The starting design was a 69-residue minibinder that sat with its third and fourth helices against a thioredoxin-like fold domain-containing protein from Bacteroidota. All structures and binding outcomes described here were computed, and none was measured in an assay.

Target sequence: MKKLFLLIFFFGISATGFCQLKNNSFEEIDSLQQIQKRKTIVFIHTNWCQFCQRMKTATFKNQEIIEKLNSDFYFISFNAEEKRDITFNNQTFKYQPSGNNVGIHELALQLGTQDNQIAYPVLCVLNEKNEIVFQYSNYLSSKDFKVLLEKLQE

Starting binder sequence: DEEMFELLESGFRPPFTLEDAREFIRRIREFSPADAQRILQEFFRRNPDISPEVADAFFDAWDALDDDQ

Predicted complex (target, then binder):
């Protein structure tokens, strides 16, 4: 009798704090899709890209965007110069060096190439079968990204 | 393209102020979104020593023009 009252009291305390953006690995996606089907949003960036840095510090710090991404999508932050092997779609992708400390990951080429080139940042959207359904190779402010998320859910 | 960038750049010299950032962005945003982004990327490439605070001023100005829509 007394314990039911305590549970109702604690249920009324809502956490309205700041959410952290949930970052997933490529290797997790197939298991996640079997639990719940969602589009996957891949943010492809480099450490030297100023537009990418702005998106990391502004667009992806917007709480409305974070809440939407965490609830309705799978999100991956992917550095195109990652040197670790990545397994995705039963295929292993590797870093491809092209000079002294210069190179690009094969998976970044696969997901981010448009018109035979890659220009950062790239937003690549995958369906539940890991097929590319949308790519965009420009800066997205918080305002732009909210509009994009709405269109992806239509 | 080079001629347009050189004309825009001629009015802006380091050290850049916050007002310089606003004016530069206002001028380049008169072009298409793709051209404006390319011009700003080239500007950062030519000015690699821009502090994070100054770089943020350029982006704050960029985003503020979107809010005027």
């Amino acid at each position: 009798m007394k314990k039911l009252f305590l549970l109702i009291f604690f249920f009324g305390i809502s956490a309205t704090g700041f959410c952290q953006l949930k970052n997933n690995s490529f290797e997790e996606i197939d298991s996640l899709q079997q639990i719940q089907k969602r589009k996957t949003i891949v943010f492809i960036h480099t450490n030297w890209c100023q537009f990418c840095q702005r998106m990391k510090t502004a667009t992806f710090k917007n709480q409305e965007i974070i809440e939407k991404l965490n609830s309705d999508f799978y999100f991956i932050s992917f550095n195109a110069e990652e040197k670790r092997d990545i397994t995705f779609n039963n295929q292993t992708f590797k870093y491809q060096p092209s000079g002294n400390n210069v190179g690009i990951h094969e998976l970044a080429l696969q997901l981010g190439t448009q018109d035979n080139q890659i220009a950062y940042p790239v937003l690549c959207v995958l369906n539940e079968k890991n097929e590319i359904v949308f790519q965009y190779s420009n800066y997205l402010s918080s305002k732009d990204f909210k509009v994009l998320l709405e269109k992806l859910q239509e | 393209d080079e001629e347009m960038f050189e004309l825009l750049e001629s009015g802006f010299r380091p050290p850049f102020t916050l007002e310089d950032a606003r004016e530069f962005i206002r001028r380049i945003r008169e072009f298409s979104p793709a051209d404006a982004q390319r011009i700003l990327q080239e500007f950062f490439r030519r000015n690699p020593d821009i502090s994070p605070e100054v770089a943020d001023a350029f982006f704050d100005a960029w985003d503020a023009l979107d809010d005027d829509q």

From binder helix 3, Q37, L40 and Q41 gathered around the target's F51. Q37 also hydrogen-bonded to target N138, and the binder's F44 rested against target Q50. From helix 4, F59 lay across the target's helical residues Q50, F51 and R54, while D56, D60 and D63 formed salt bridges with that arginine. The binder's W62 and D63 also met Y139 in a target loop, and its D66 lay beside target K143 and D144. Each round tested a replacement in the best design so far, called the parent sequence.

In round 1, D60F was predicted to weaken binding. The aspartate on helix 4 had paired with the target's R54, and the phenylalanine variant could not be placed reliably on the target. An aromatic ring can stack against arginine, but here it apparently could not substitute for a negative charge.

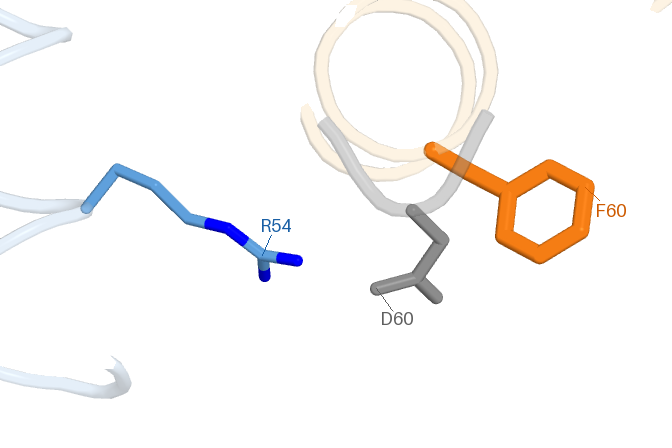
The D60F replacement, with the old side chain in gray, the new one in orange and target R54 in blue. The close-ups each come from a single predicted structure, whose polar contacts are dashed; the text goes by what most predictions agree on, which may be fewer bonds.

D60R, in round 2, also underperformed in silico. It put a positive charge where the aspartate had bridged to target R54, and no dependable binding geometry emerged. Repulsion may have contributed, but the simplest explanation for both results at this position was the loss of the salt bridge. D60 was retained.

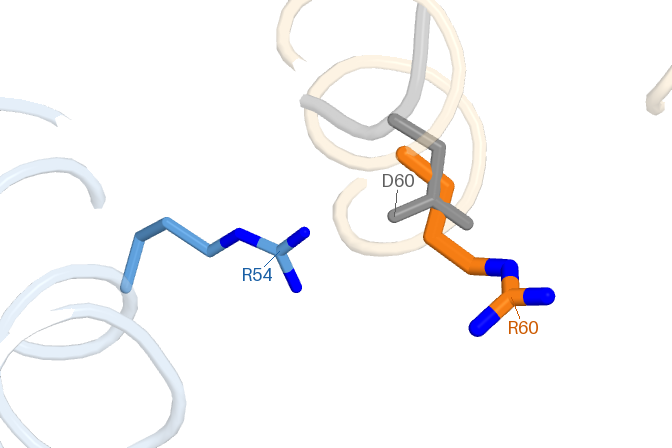
The D60R replacement beside target R54.

Round 3 tested D63S, which was predicted to impair binding. This helix 4 aspartate had linked separate parts of the target, through a salt bridge to R54 and a hydrogen bond to Y139. With serine, the binder's placement became uncertain, plausibly because a short, neutral side chain could not maintain that link.

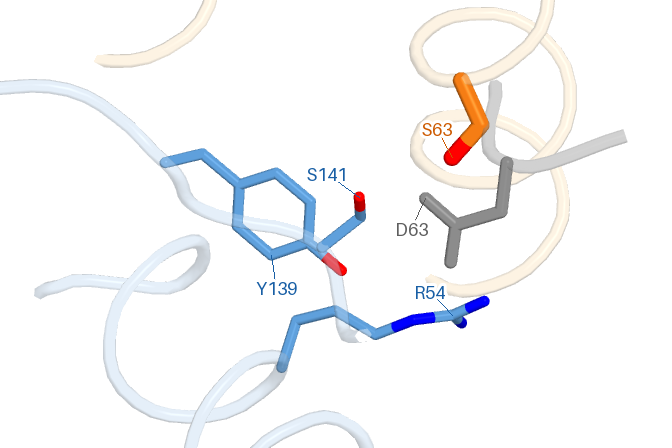
The D63S replacement with target R54, Y139 and S141.

Weaker binding was predicted for Q37N in round 4. The glutamine on helix 3 had lain against target F51 and N138 and hydrogen-bonded to the latter. Asparagine carries the same amide on a chain shorter by one methylene, so reach probably mattered, although the modelled complex was too uncertain to show what the new residue did.

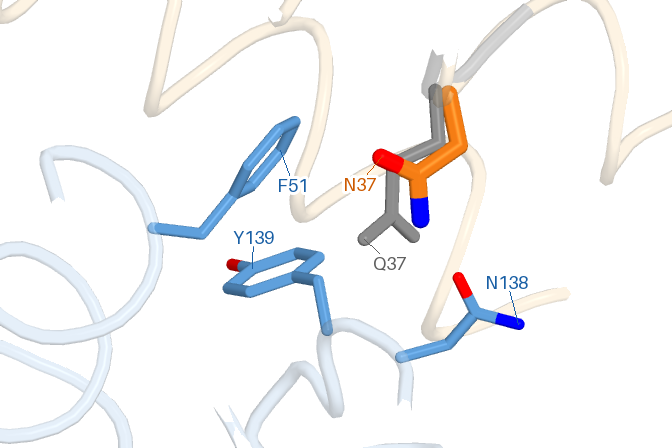
The Q37N variant laid onto the earlier design's pose, with target F51, N138 and Y139.

In round 5, Q69N left predicted binding essentially unchanged. This residue ended the binder's C-terminal loop, and neither amide kept a steady contact with the target. Shortening the side chain seemed to matter little where it had no partner.

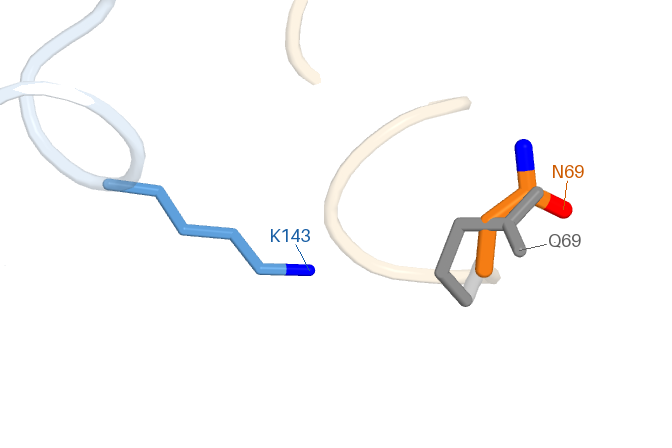
The Q69N replacement with target K143.

Q69E, in round 6, performed about as well as the parent sequence in silico. A glutamate could in principle have paired with the target's K143, but like the glutamine it formed no lasting contact. The starting design remained the parent sequence.

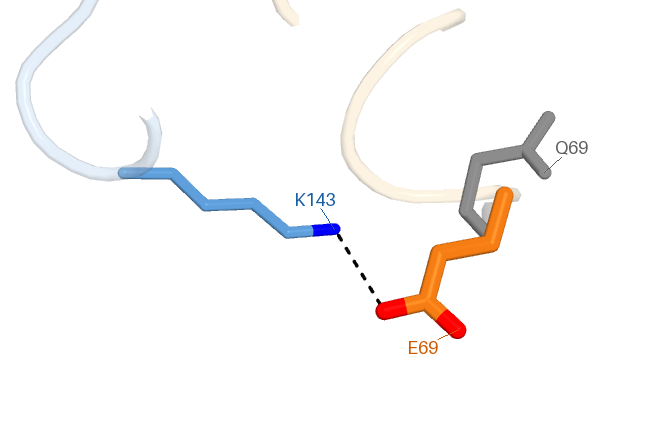
The Q69E replacement with target K143.

Round 7 introduced D66Y, with no appreciable effect on predicted binding. The aspartate, late in helix 4, had made a backbone hydrogen bond with target K143 while lying near the like charge of target D144. Tyrosine had no persistent partner, but the binder's neighboring D67 gained a hydrogen bond to target S141 and settled against K143, with a backbone hydrogen bond there too. The gains and losses may have cancelled, and the replacement was not kept.

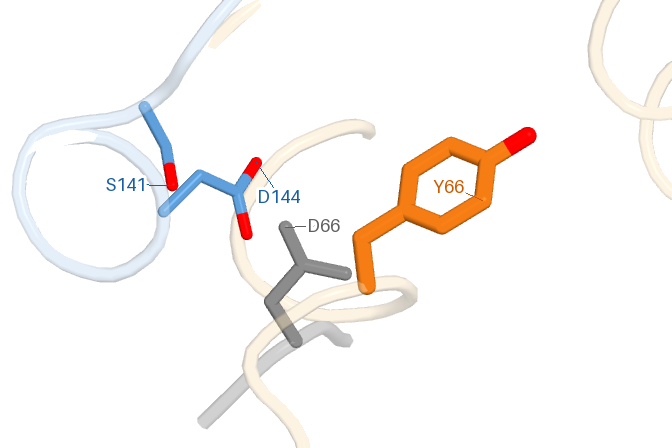
The D66Y replacement with target S141 and D144.

In round 8, P33I was predicted to improve binding. Neither proline nor isoleucine at this helix 3 position made steady contact with the target, so direct contacts did not explain the gain. Proline restricts the backbone, and its removal may have let the helix adjust. The P33I variant became the parent sequence.

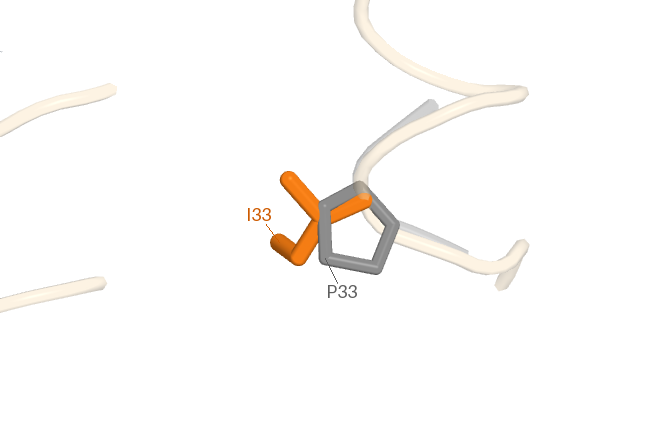
The P33I replacement, with no target residue close enough to be drawn.

F44H, in round 9, was predicted to weaken binding severely. In the parent sequence, this helix 3 phenylalanine lay against target Q50 and F51, whereas the histidine variant found no well-defined position on the target. Histidine is aromatic but smaller and more polar, which suggested that the site needed a broad nonpolar face.

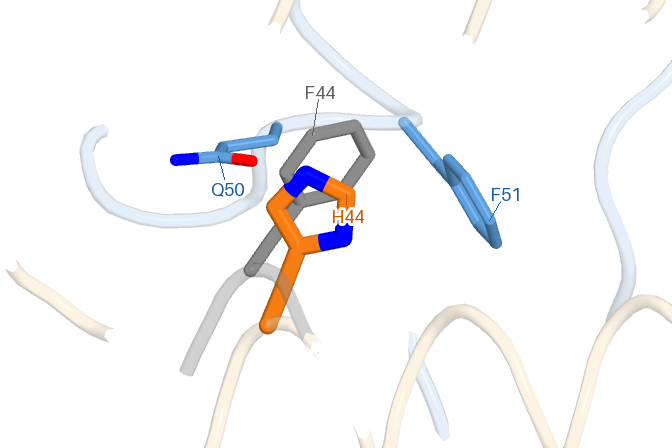
The F44H replacement with target Q50 and F51.

In round 10, W62Y underperformed the parent sequence in silico. Tyrosine preserved the contact that the helix 4 tryptophan had made with target Y139, and the binder's D67 gained a salt bridge to target K143. The contacts therefore gave no clear reason for the decline, though the larger indole may have covered the surface better. W62 stayed.

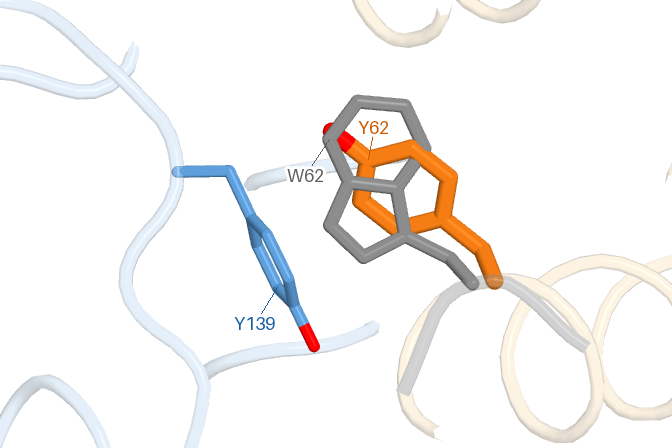
The W62Y replacement beside target Y139.

Round 11 tested L40E, which was predicted to impair binding greatly. The leucine on helix 3 had pressed against the ring of target F51, and with glutamate no reliable arrangement of the complex was found. Burying a carboxylate against a nonpolar ring means stripping away its water with little in return, a likely cause of the loss.

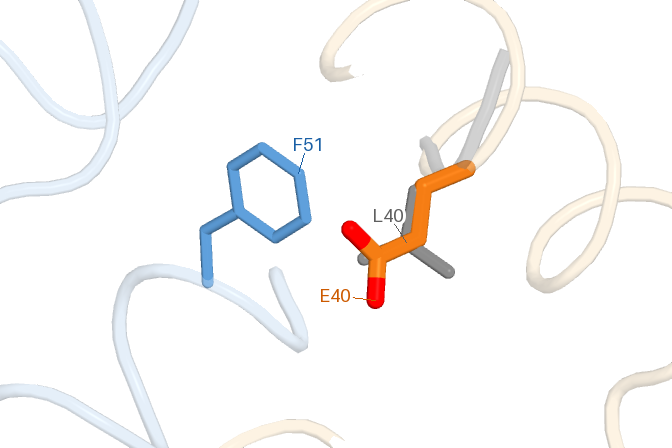
The L40E variant laid onto the earlier design's pose, with target F51.

D63E, in round 12, was predicted to weaken binding. Glutamate kept both the salt bridge to target R54 and the hydrogen bond to target Y139, and it also reached target S141, so no missing contact accounted for the result. The longer, more flexible chain may have held the same partners at greater cost. Taken with D63S, this suggested that both charge and length mattered at this position.

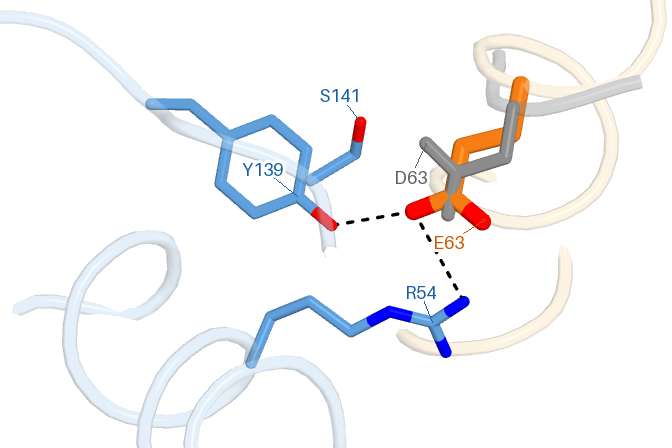
The D63E replacement with target R54, Y139 and S141.

In round 13, Q41E was predicted to strengthen binding. The glutamine on helix 3 had touched target F51 and hydrogen-bonded to the backbone of target Y120. Glutamate instead nestled against target C49, Q50 and F51 and hydrogen-bonded to the backbone of Q50 and F51. These residues lay at the start of a target helix, where exposed backbone NH groups and a partial positive charge generally suit a carboxylate, and this probably explained the gain.

The surrounding interface shifted as well. The binder's W62 gained contact with target F51, and its D63 now leaned on target Y139. Meanwhile, binder F44 lost touch with target F51, binder F59 with target Y139, and binder D66 gave up its backbone hydrogen bond to target K143. P33I+Q41E became the parent sequence.

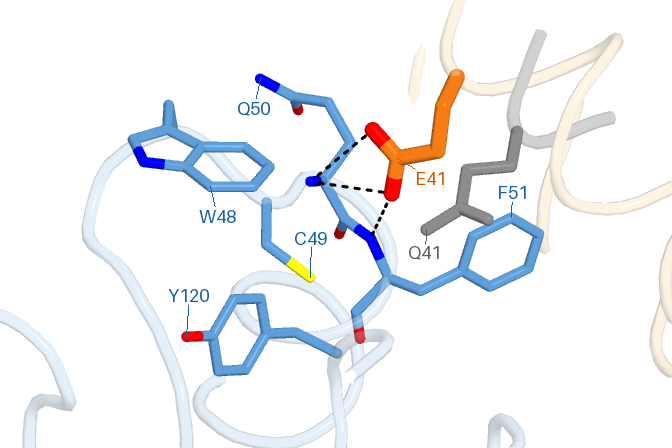
The Q41E replacement with target W48, C49, Q50, F51 and Y120.

A55R, in round 14, outperformed the parent sequence in silico. The alanine on helix 4 had made no steady contact, whereas arginine formed a hydrogen bond with target Q50. Its length and its hydrogen-bond donors apparently let it engage a polar partner beyond the reach of a methyl group. The replacement was carried forward, giving P33I+Q41E+A55R.

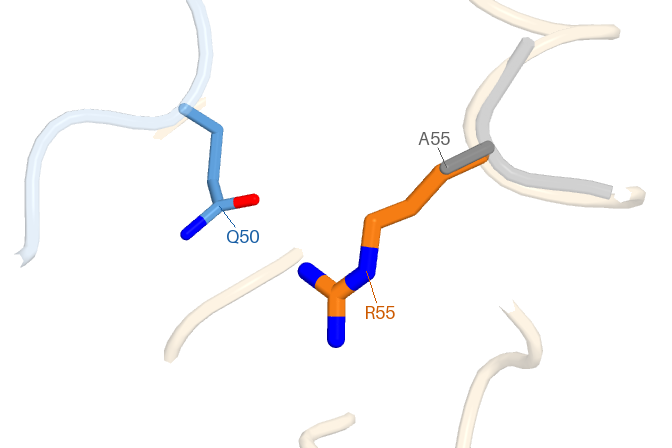
The A55R replacement beside target Q50.

In round 15, F44T underperformed by a wide margin in silico. Phenylalanine had rested against target Q50, which threonine only grazed, and the binder's D56 lost its salt bridge to target R54. Threonine is small and branched close to the backbone, making it a poor space filler and a poor helix former. As with histidine, the likeliest cause was the loss of the large nonpolar ring.

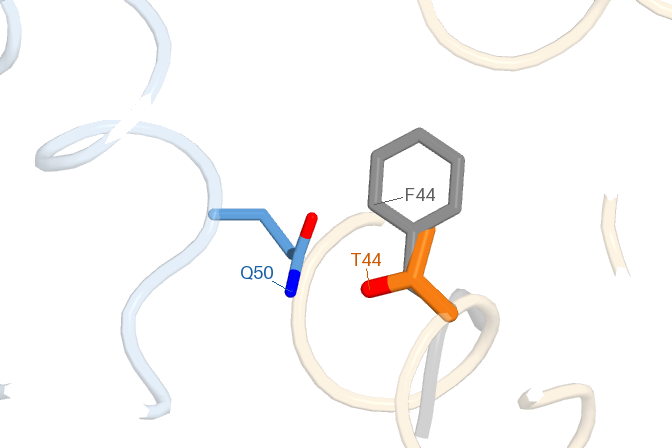
The F44T replacement beside target Q50.

Round 16 tested E41D, which was predicted to impair binding. Aspartate still touched target F51, but it lost the glutamate's contacts with target C49 and Q50 and its hydrogen bonds to the target backbone. The charge was the same, so the shorter chain presumably could not deliver it to the start of the target helix. E41 was retained.

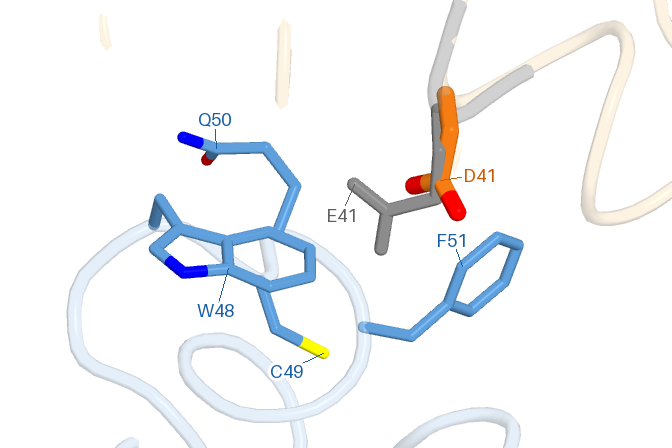
The E41D replacement with target W48, C49, Q50 and F51.

With A34G, in round 17, predicted binding stayed about level. Alanine and glycine at this helix 3 position both merely brushed target N138, so the methyl group seemed to contribute little. The hydrogen bond from binder R55 to target Q50 disappeared without an evident penalty, a reason for caution in crediting that bond alone for the gain from A55R. The parent sequence was unchanged.

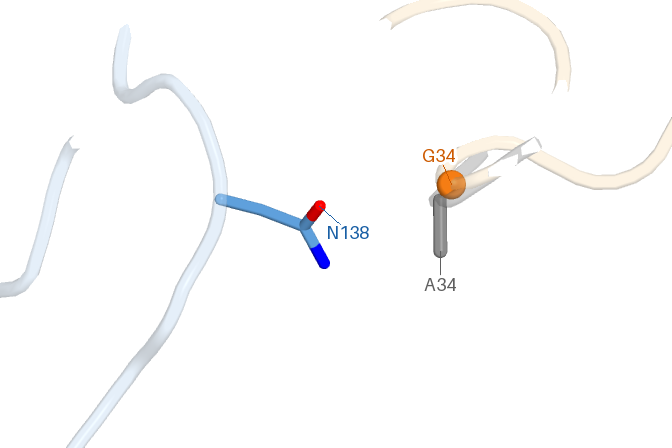
The A34G replacement beside target N138.

The best design overall was P33I+Q41E+A55R, which far outperformed the starting design in silico and had a confidently predicted interface. In its modelled complex, binder I33 lay against target N138, a contact not seen when that replacement was first made. Binder Q37 hydrogen-bonded to both N138 and the backbone of target Y139, and binder D67 formed a salt bridge with target K143.

Final binder sequence: DEEMFELLESGFRPPFTLEDAREFIRRIREFSIADAQRILEEFFRRNPDISPEVRDAFFDAWDALDDDQ

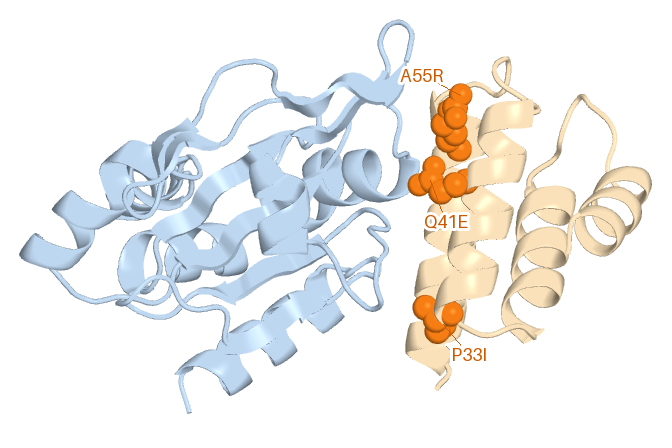
The whole final complex, with the target in pale blue, the binder in pale orange and the side chains that differ from the start as orange spheres.

Against this target, the predictions favored a binder that covered Q50 and F51 with nonpolar side chains and placed polar groups precisely around them. The binder's L40, F44, F59 and W62 supplied that cover, with W62 extending to target Y139, although the role of F59 rested on its contacts alone. Glutamate was favored at binder position 41, where it reached the backbone at the start of the target helix, and glutamine at position 37, where it reached the target loop at N138 and Y139. Target R54 was best met by aspartates at binder positions 60 and 63, alongside the untested D56. Isoleucine was preferred to proline at binder position 33, and arginine to alanine at position 55.

The predictions argued against a negative charge at binder position 40, smaller or more polar side chains at 44 and 62, and removal of the acids facing target R54. They also disfavored seemingly conservative changes in length at binder positions 37, 41 and 63, where a single methylene mattered. Binder positions 34, 66 and 69 tolerated the replacements tried and appeared to offer the most freedom.